The target was the heme-binding domain of probable cytochrome b5 2 from Schizosaccharomyces pombe.

Target sequence: EKTITVEEVLKHNTRDDLYIVVKDKVYDISKFLDAHPGGEEVLVDLAGRDASGPFEDVGHSEDAQELLEKFYIGNLL

Starting antibody Fv, with heavy and light chains each numbered sequentially: VH: EVQLQQSGAELARPGASVKLSCKASGYTITNTEMQWVKQRPGQGLEWIGAINPNSGGARYIQNFKGKATLTADKSSSTAYMQLSSLASEDSAVYYCARAIVYLLYAIVDYWGQGTSVTVSS VL: DIVMTQSPASLSMAIGEKVTIRCITSTDALFLLNWYQQKPGEPPKLLISESTKLQPGVPSRFSSSGYGTDFVFTIENMLSEDVADYYCLQSFVSPLTFGGGTKLEIK

Predicted complex (target, then binder):
């Protein structure tokens, strides 16, 4: 699998080019922003950053973790 | 606990505007969004749009663009919906409803009591 | 937009019978299908979220299952207090969309 540096993740911090990190995995959620059923703000606020805390704080189910994997692009180095 | 208190019934003439309010209490607005839903008499539920009370960002289904305008006052925890150019088909009960926003989805879990809007000649 | 087809539009059932309501989505909604009950003169109430997650205080005779595009809502042993309109709602993608509703009556 591809490995991605923190520096690389930080470059992907705009609405059109947006990565997040959850538990050392990197996800490209750029194409989901307009479709997010609760609005894009939750994702835009985490652009280019570690979203592990927010992910765990709201109590995501195993199904929610499976959904997240659809956007997986690599592991954080 | 959670309360969504909606403003009182409205009687309006065709072509007028009304502004409905939904005051939230009993929860923290972080990671929440306020939904607006229309229900005409004897008919089903129709999603209008939603507003993030923190950012003021609003989203609408296409049929309500230009008809509905959503705003929020963060300091009073109140969301508003203005309906413009009222016509008979706008006569309905309008609900506000809270959604809890997760990273990749949302759950609409609590509803206000509804506000009746009647458009008459 | 995900088009929701809910059936039947109305249903008459005797006390103690099993109620089955279906919701079909035009495209994949994954597990993000929710069920609401609306009694006359009241706002909708969330009964089941995320296809199968029963909300606190909701009796165990209510259940639901499904994933993707086919979802089923069930009431075991119907009671008179279950007379209401029922709606499915997909909350996978914006805009949120409701099914057309099912009016449940006592036979």
């Amino acid at each position: 699998e591809k490995t991605i540096t923190v520096e690389e993740v930080l470059k992907h911090n705009t609405r059109d080019d947006l990565y997040i990190v959850v538990k050392d995995k990197v996800y490209d959620i750029s194409k989901f922003l307009d479709a997010h059923p609760g609005g894009e703000e939750v994702l835009v606020d985490l652009a280019g950053r570690d979203a592990s805390g927010p992910f765990e704080d709201v109590g995501h189910s195993e199904d929610a973790q499976e959904l997240l994997e659809k956007f997986y692009i690599g592991n954080l180095l | 606990e959670v309360q969504l208190q909606q403003s009182g019934a409205e009687l309006a003439r065709p072509g007028a505007s009304v502004k409905l309010s939904c005051k939230a209490s009993g929860y923290t607005i972080t990671n929440t969004e306020m939904q607006w839903v229309k229900q005409r008499p004897g008919q089903g539920l129709e999603w209008i749009g939603a507003i993030n009370p923190n950012s003021g960002g609003a989203r609408y289904i296409q049929n309500f663009k230009g008809k509905a305008t959503l705003t929020a006052d963060k300091s009073s925890s109140t969301a508003y919906m203005q309906l413009s150019s009222l016509a008979s088909e706008d006569s309905a009960v309008y609900y506000c409803a809270r959604a809890i926003v997760y990273l990749l989805y949302a759950i609409v879990d609590y509803w206000g009591q509804g506000t009746s809007v009647t458009v008459s000649s | 937009d995900i088009v929701m087809t809910q059936s039947p539009a109305s249903l008459s059932m005797a006390i103690g019978e099993k109620v089955t309501i279906r919701c079909i989505t035009s495209t994949d909604a994954l597990f993000l299908l929710n069920w609401y009950q609306q009694k006359p003169g009241e706002p909708p109430k969330l009964l089941i979220s995320e296809s199968t997650k029963l909300q606190p205080g909701v009796p165990s005779r209510f259940s639901s299952s499904g994933y993707g595009t086919d979802f089923v809502f069930t009431i075991e042993n119907m009671l008179s207090e279950d007379v209401a309109d029922y709606y499915c709602l997909q909350s996978f993608v914006s805009p949120l969309t409701f099914g057309g509703g099912t009016k449940l009556e006592i036979k």

All structures and outcomes here were computed, so each verdict reflects a prediction about the interface and not a laboratory measurement.

The first variant combined heavy G57E and L104N. Heavy G57 had grazed target E41, while heavy L104 had nestled among target F32, L67, L68 and F71. Predicted affinity fell far below that of the starting design, which remained the reference. The variant could not be placed reliably on the target. A polar amide in that hydrophobic pocket was a likely cause, although the new glutamate may also have repelled target E41.

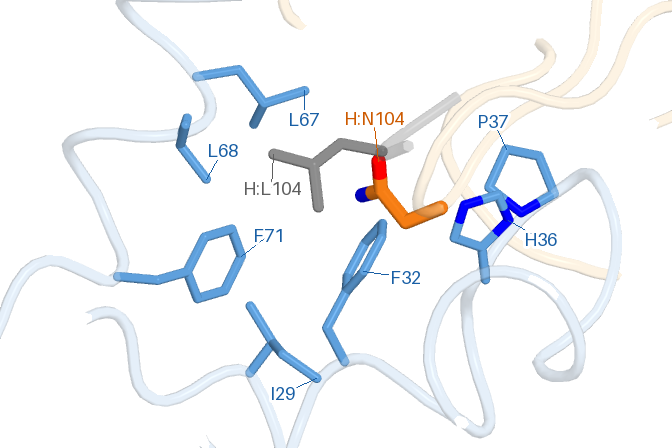
Heavy L104N, overlaid on the earlier pose near target F32, L67, L68 and F71, with the old side chain gray, the new one orange and target residues blue. Dashes in these pictures mark polar contacts in a single prediction; some don't hold up in repeat predictions, and the text doesn't count them.

Heavy E33N and Y102K came with light S94L. Heavy E33 had rested on target G38, and heavy Y102 on V58 and H60, its backbone hydrogen-bonded to H36; light S94 had shared a backbone hydrogen bond with target A35. The modelled interface improved, making this the reference. Both backbone bonds survived, heavy N33 and K102 added hydrogen bonds to the target backbone at G38 and V58, and light L94 reached target H36 and P37. Any of these could have contributed.

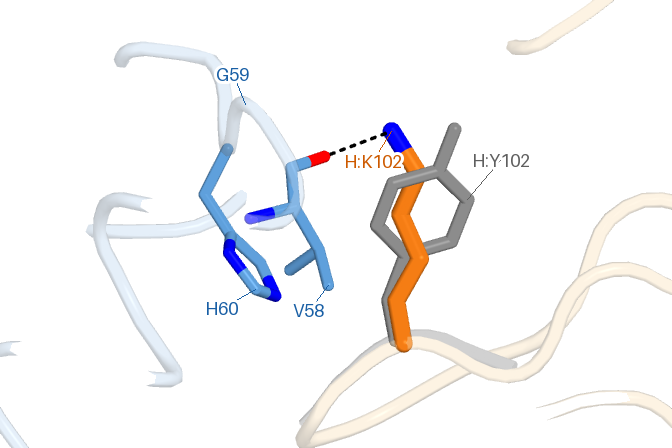
Heavy Y102K beside target V58, G59 and H60.

Heavy S55N and V101Y changed a serine hydrogen-bonded to target E41 and a valine lying against target G38 and V42. The pair was predicted to weaken binding and was dropped. No dependable pose emerged, so crowding by the larger tyrosine and loss of the serine's bond both remained conjectures.

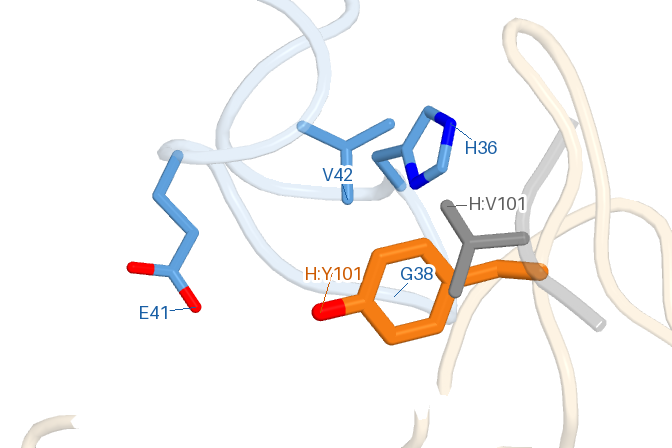
Heavy V101Y near target H36, G38, E41 and V42.

In the light chain, L30P replaced a leucine touching target L67 and K70, and S91D a serine at the edge of target P37. This variant came out ahead in the prediction and became the reference. Light P30 kept only the L67 contact, and light D91 stayed peripheral. Heavy L103 gained target I20 and L68 and heavy N31 gained F55, while hydrogen bonds to target G38 and H60 disappeared. Better hydrophobic seating may have outweighed those losses.

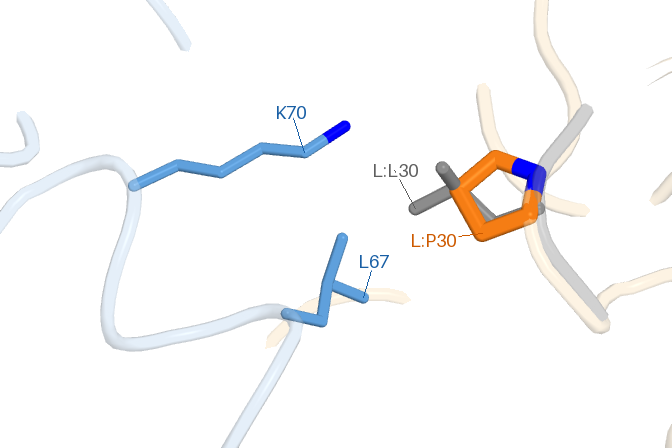
Light L30P with target L67 and K70.

Heavy N31K altered a CDR-H1 residue that had contacted target F55 and hydrogen-bonded to the backbone of P54. Predicted affinity was essentially unchanged, and the reference stood. The lysine lay against target V42 instead, suggesting that the asparagine's contacts were replaceable.

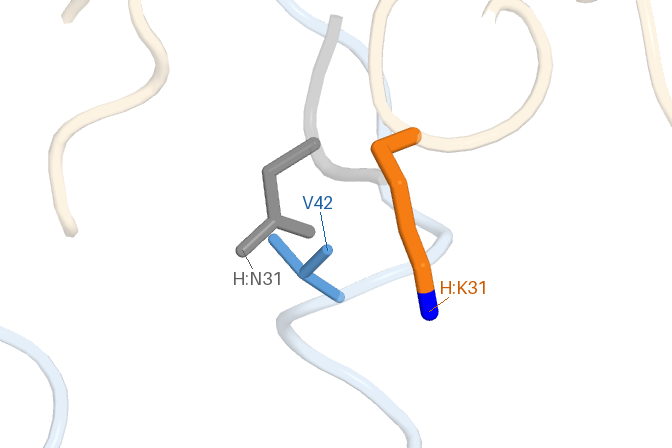
Heavy N31K near target V42, with the old binder overlaid on the new pose.

Light L96Y enlarged a CDR-L3 residue that had only brushed target P37. The modelled interface deteriorated severely, and the edit was discarded. There was no trustworthy pose to inspect, but the position may have lacked room for an aromatic ring despite making so little target contact.

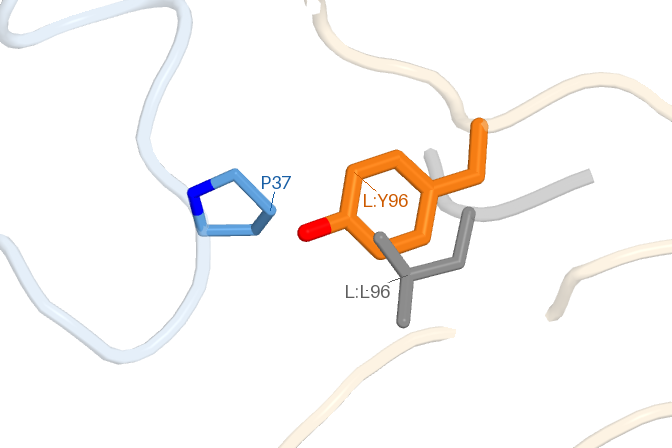
Light L96Y beside target P37.

Heavy A106V added bulk in CDR-H3 where alanine had sat against target P37. The variant was predicted to bind more tightly and took over as the reference. Valine kept that contact, although hydrogen bonds from heavy N33 to target P37 and from heavy K102 to target H36 were lost. The gain belonged to this single edit, perhaps because a small branched side chain covered the proline ring more fully.

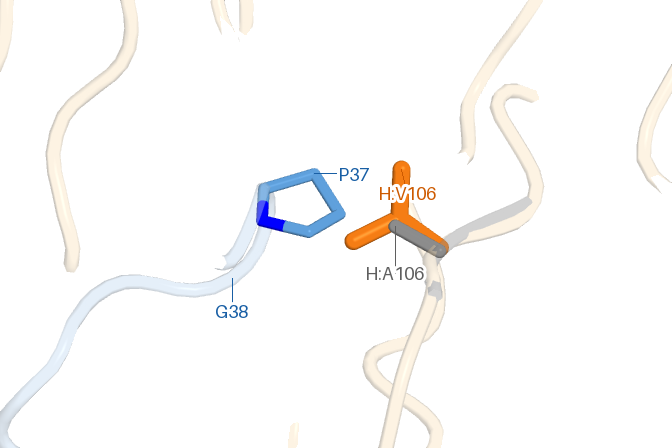
Heavy A106V with target P37 and G38.

Heavy Y105H exchanged a tyrosine loosely bordering target H36, P37 and L67. Predicted affinity fell, so tyrosine stayed. Histidine also made only glancing contacts. Backbone hydrogen bonds to target H36 and H60 returned, but heavy L103 lost target I20 and L68, and heavy S55 eased away from E41. The tyrosine may have mattered indirectly, by positioning its loop.

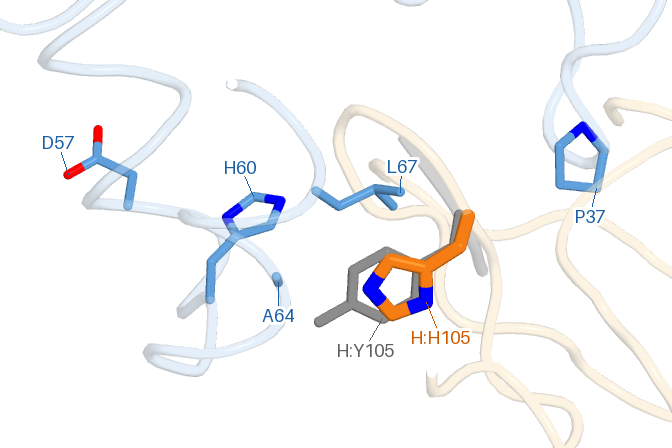
Heavy Y105H among target P37, D57, H60, A64 and L67.

Heavy I29F, at a site without persistent target contact, was paired with light L32V, where leucine had skimmed target L67. The variant came out behind in the prediction and was set aside. Light V32 met target A64 and L67, while heavy F29 stayed off the target. Heavy S55 lost its bond to target E41 and heavy L103 lost I20, suggesting a wider shift that either edit could have caused.

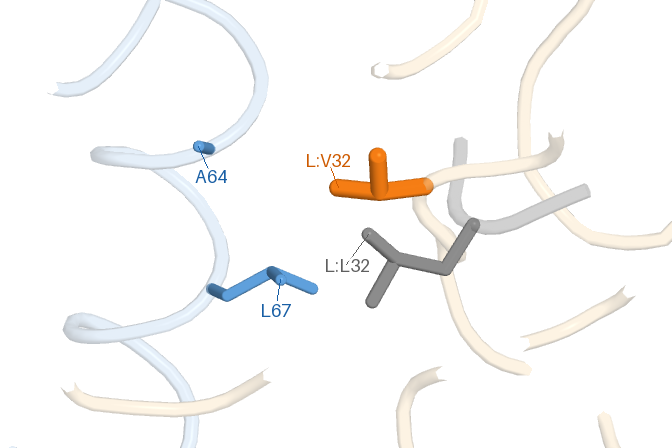
Light L32V beside target A64 and L67.

Heavy L103G removed a side chain lodged among target I20, L43, F55 and L68, and light V93P replaced a valine touching target A35. Together they were predicted to weaken binding greatly, and neither was kept. The complex had no reliable arrangement. Emptying the hydrophobic pocket was a plausible cause, though proline might also have distorted CDR-L3.

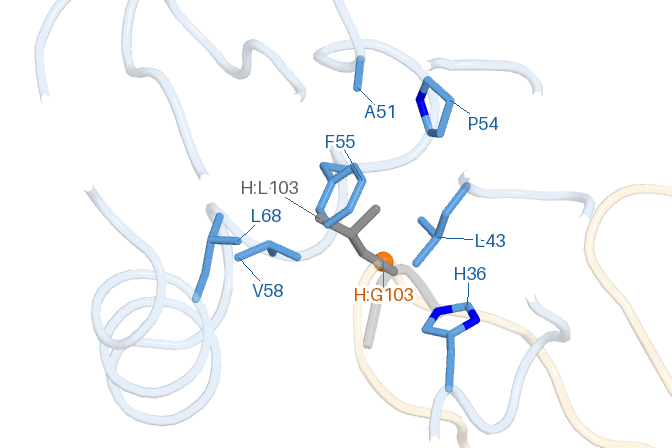
Heavy L103G among target H36, L43, F55, V58 and L68.

Heavy K102L and light D91V replaced two charged residues with hydrophobic ones. The lysine had been in marginal contact with target H36 and F55, the aspartate with P37. The modelled interface deteriorated, leaving the reference in place. Heavy L102 touched target V58 and H60 and bonded to H36 through its backbone, while light V91 remained peripheral. Heavy N52 lost its bond to target E41 and heavy L103 lost L68, which may have cost more than the local contacts returned.

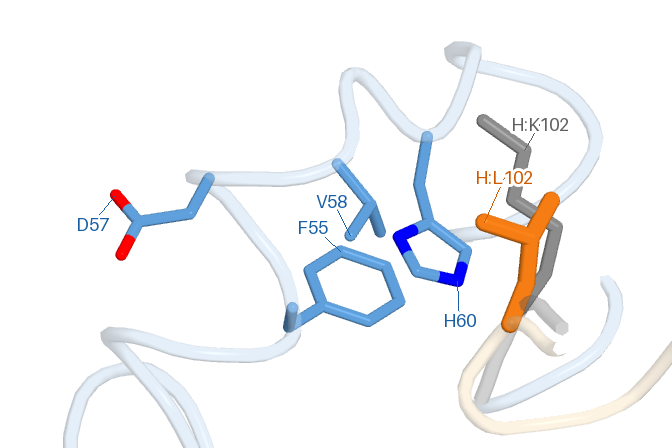
Heavy K102L near target F55, D57, V58 and H60.

Another variant carried heavy V101T with light F31L and L96I. The valine had contacted target G38 and V42, the phenylalanine had covered D63, A64 and L67, and the leucine had grazed P37. Predicted affinity fell steeply, and all three edits were dropped. Without a credible pose, the effects of a new hydroxyl, a lost ring and altered branching could not be separated.

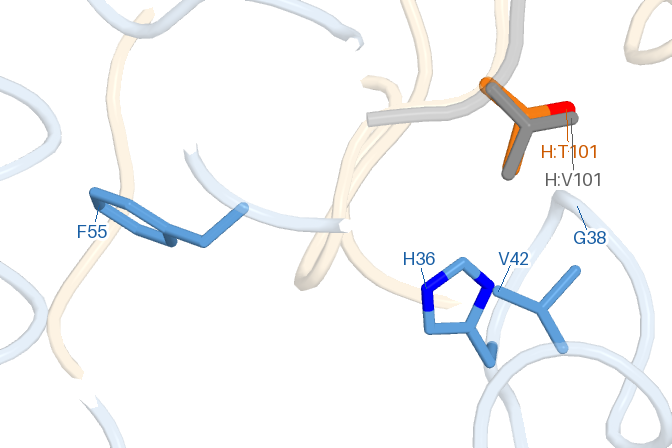
Heavy V101T with target H36, G38, V42 and F55.

Light L32R put a long, charged side chain where leucine had lightly met target L67. It came out far behind in the prediction and was rejected. Arginine found no lasting target partner, heavy L103 lost target I20 and L68, and heavy S55 loosened against E41. Its charge or bulk probably fitted poorly beside this hydrophobic surface.

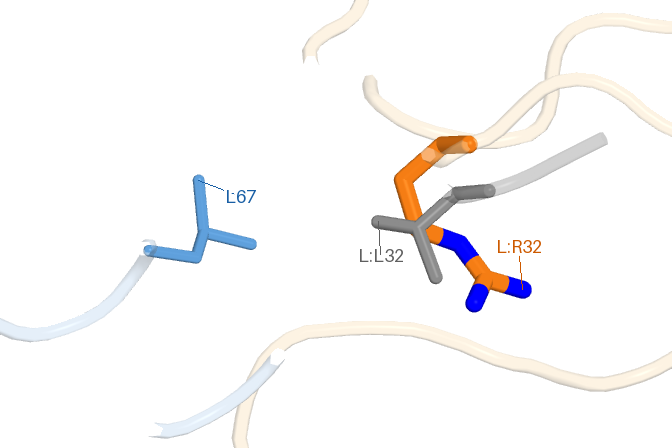
Light L32R beside target L67.

Heavy N52R, L104M and Y105K were made together. The asparagine had hydrogen-bonded to target E41, the leucine had occupied the pocket of F32, L67, L68 and F71, and the tyrosine had bordered H36, P37 and L67. The variant was predicted to bind more weakly and was not retained. Heavy R52 and K105 formed salt bridges with target E41 and D63, and heavy M104 additionally reached F55 and A64. However, heavy L103 again lost target I20 and L68, so the new charge pairs may not have compensated for poorer seating.

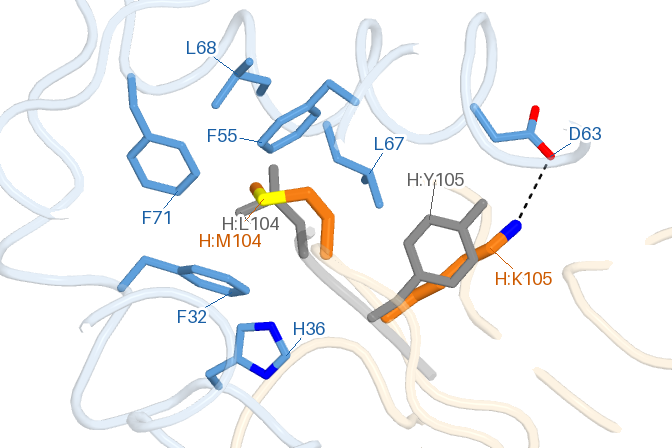
Heavy L104M and Y105K among target F32, F55, D63, L67, L68 and F71.

Light P30G and L32V shrank two CDR-L1 residues, the proline resting on target L67 and the leucine just reaching it. Predicted affinity rose, and this became the reference. Both new residues only skirted L67, but light framework residue Y67 now met target E66, and heavy N33 regained its bond to the target P37 backbone. A smaller, more flexible loop may have let the Fv settle differently. Light L32V had also appeared in a losing pair, so its own contribution was unresolved.

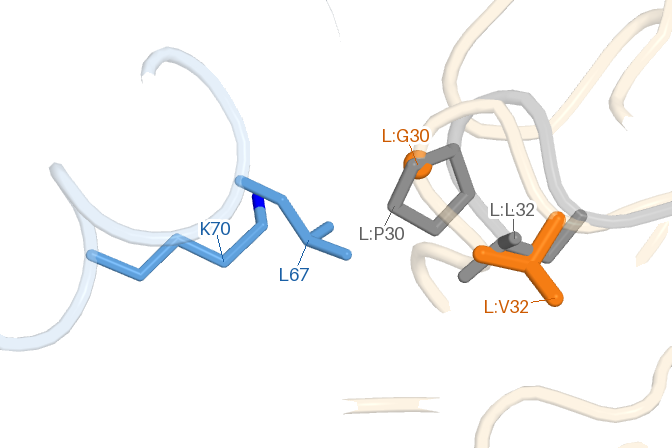
Light P30G and L32V near target L67 and K70.

Heavy L103Y was combined with light D91F and L94H. Heavy L103 had been surrounded by target I20, L43, A51, F55, V58 and L68; light D91 had brushed P37, and light L94 had spanned A35 to P37. The modelled interface deteriorated sharply, and the reference was kept. The tyrosine lay toward target V42, L46, P54 and H60, giving up I20, A51 and L68, while heavy L104 lost F71. Light F91 engaged target P37, and light H94 lost H36. The tyrosine seemed too large for the leucine's seat, though the light edits may have shared responsibility.

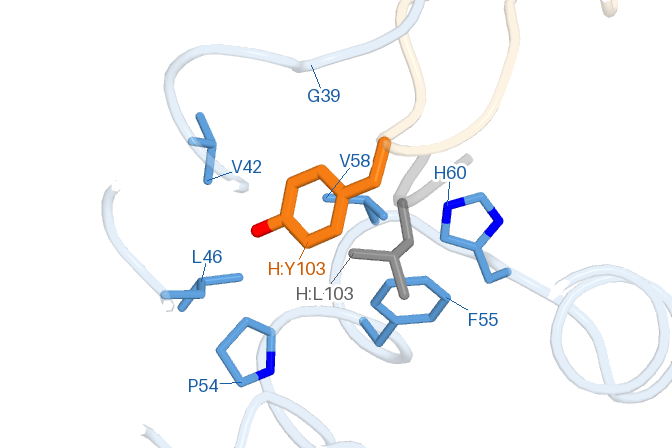
Heavy L103Y among target V42, L46, P54, F55, V58 and H60.

Heavy N33L and light L94V replaced an asparagine bonded to the target backbone at P37 and G38 and a leucine lying along A35 to P37. The prediction was about level with the reference, which was retained. Heavy L33 touched target G38 without those bonds, and light V94 kept its backbone bond to A35 but lost H36. A new hydrogen bond from heavy R59 to the target H36 backbone may have offset the losses.

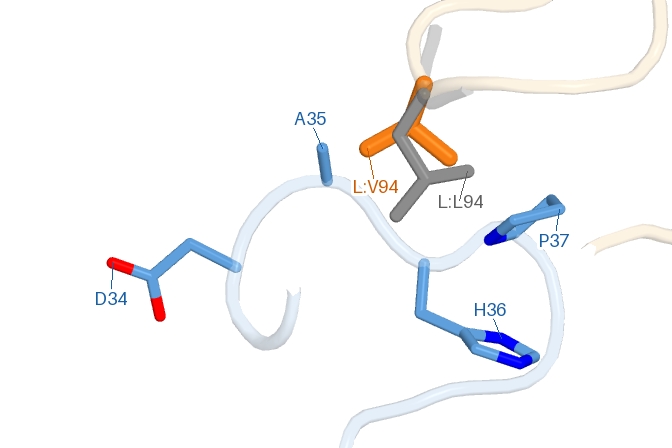
Light L94V beside target D34, A35, H36 and P37.

The best design overall was therefore the reference established by light P30G and L32V. Relative to the start, it carried heavy E33N, Y102K and A106V and light L30G, L32V, S91D and S94L. It came out far ahead of the starting design in the prediction, with moderate confidence in its modelled interface.

Final design: VH: EVQLQQSGAELARPGASVKLSCKASGYTITNTNMQWVKQRPGQGLEWIGAINPNSGGARYIQNFKGKATLTADKSSSTAYMQLSSLASEDSAVYYCARAIVKLLYVIVDYWGQGTSVTVSS VL: DIVMTQSPASLSMAIGEKVTIRCITSTDAGFVLNWYQQKPGEPPKLLISESTKLQPGVPSRFSSSGYGTDFVFTIENMLSEDVADYYCLQDFVLPLTFGGGTKLEIK

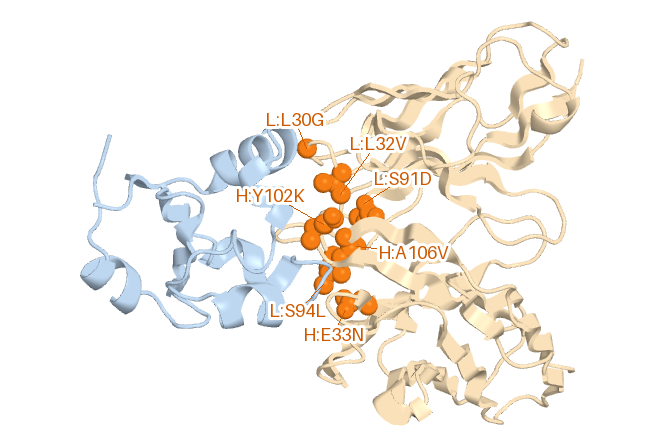
The whole final complex, with the target pale blue, the binder pale orange and side chains that differ from the start as orange spheres.

Against this target, the predictions favored a hydrophobic core built on two CDR-H3 leucines: heavy L103 among target I20, L43, F55 and L68, and heavy L104 among F32, L67, L68 and F71. Every variant replacing either fell behind, though always with other edits present, and several other losers drew heavy L103 away from target I20 or L68. Around that core, the favored design held compact valines at heavy 101 and 106, tyrosine at heavy 105, and light F31 against the target helix bearing D63, A64 and L67, with small residues at light 30 and 32. Heavy N52, S55 and R59 supplied polar partners for target E41, and light 94 bonded backbone to backbone with target A35. Heavy 31 and 33 and the side chain at light 94 allowed some variation.

The predictions argued most directly against arginine at light 32, tyrosine at light 96 and histidine at heavy 105, and less directly against a bulky or polar residue at heavy 101. They favored keeping the two leucines seated over adding salt bridges or hydrogen bonds around the rim.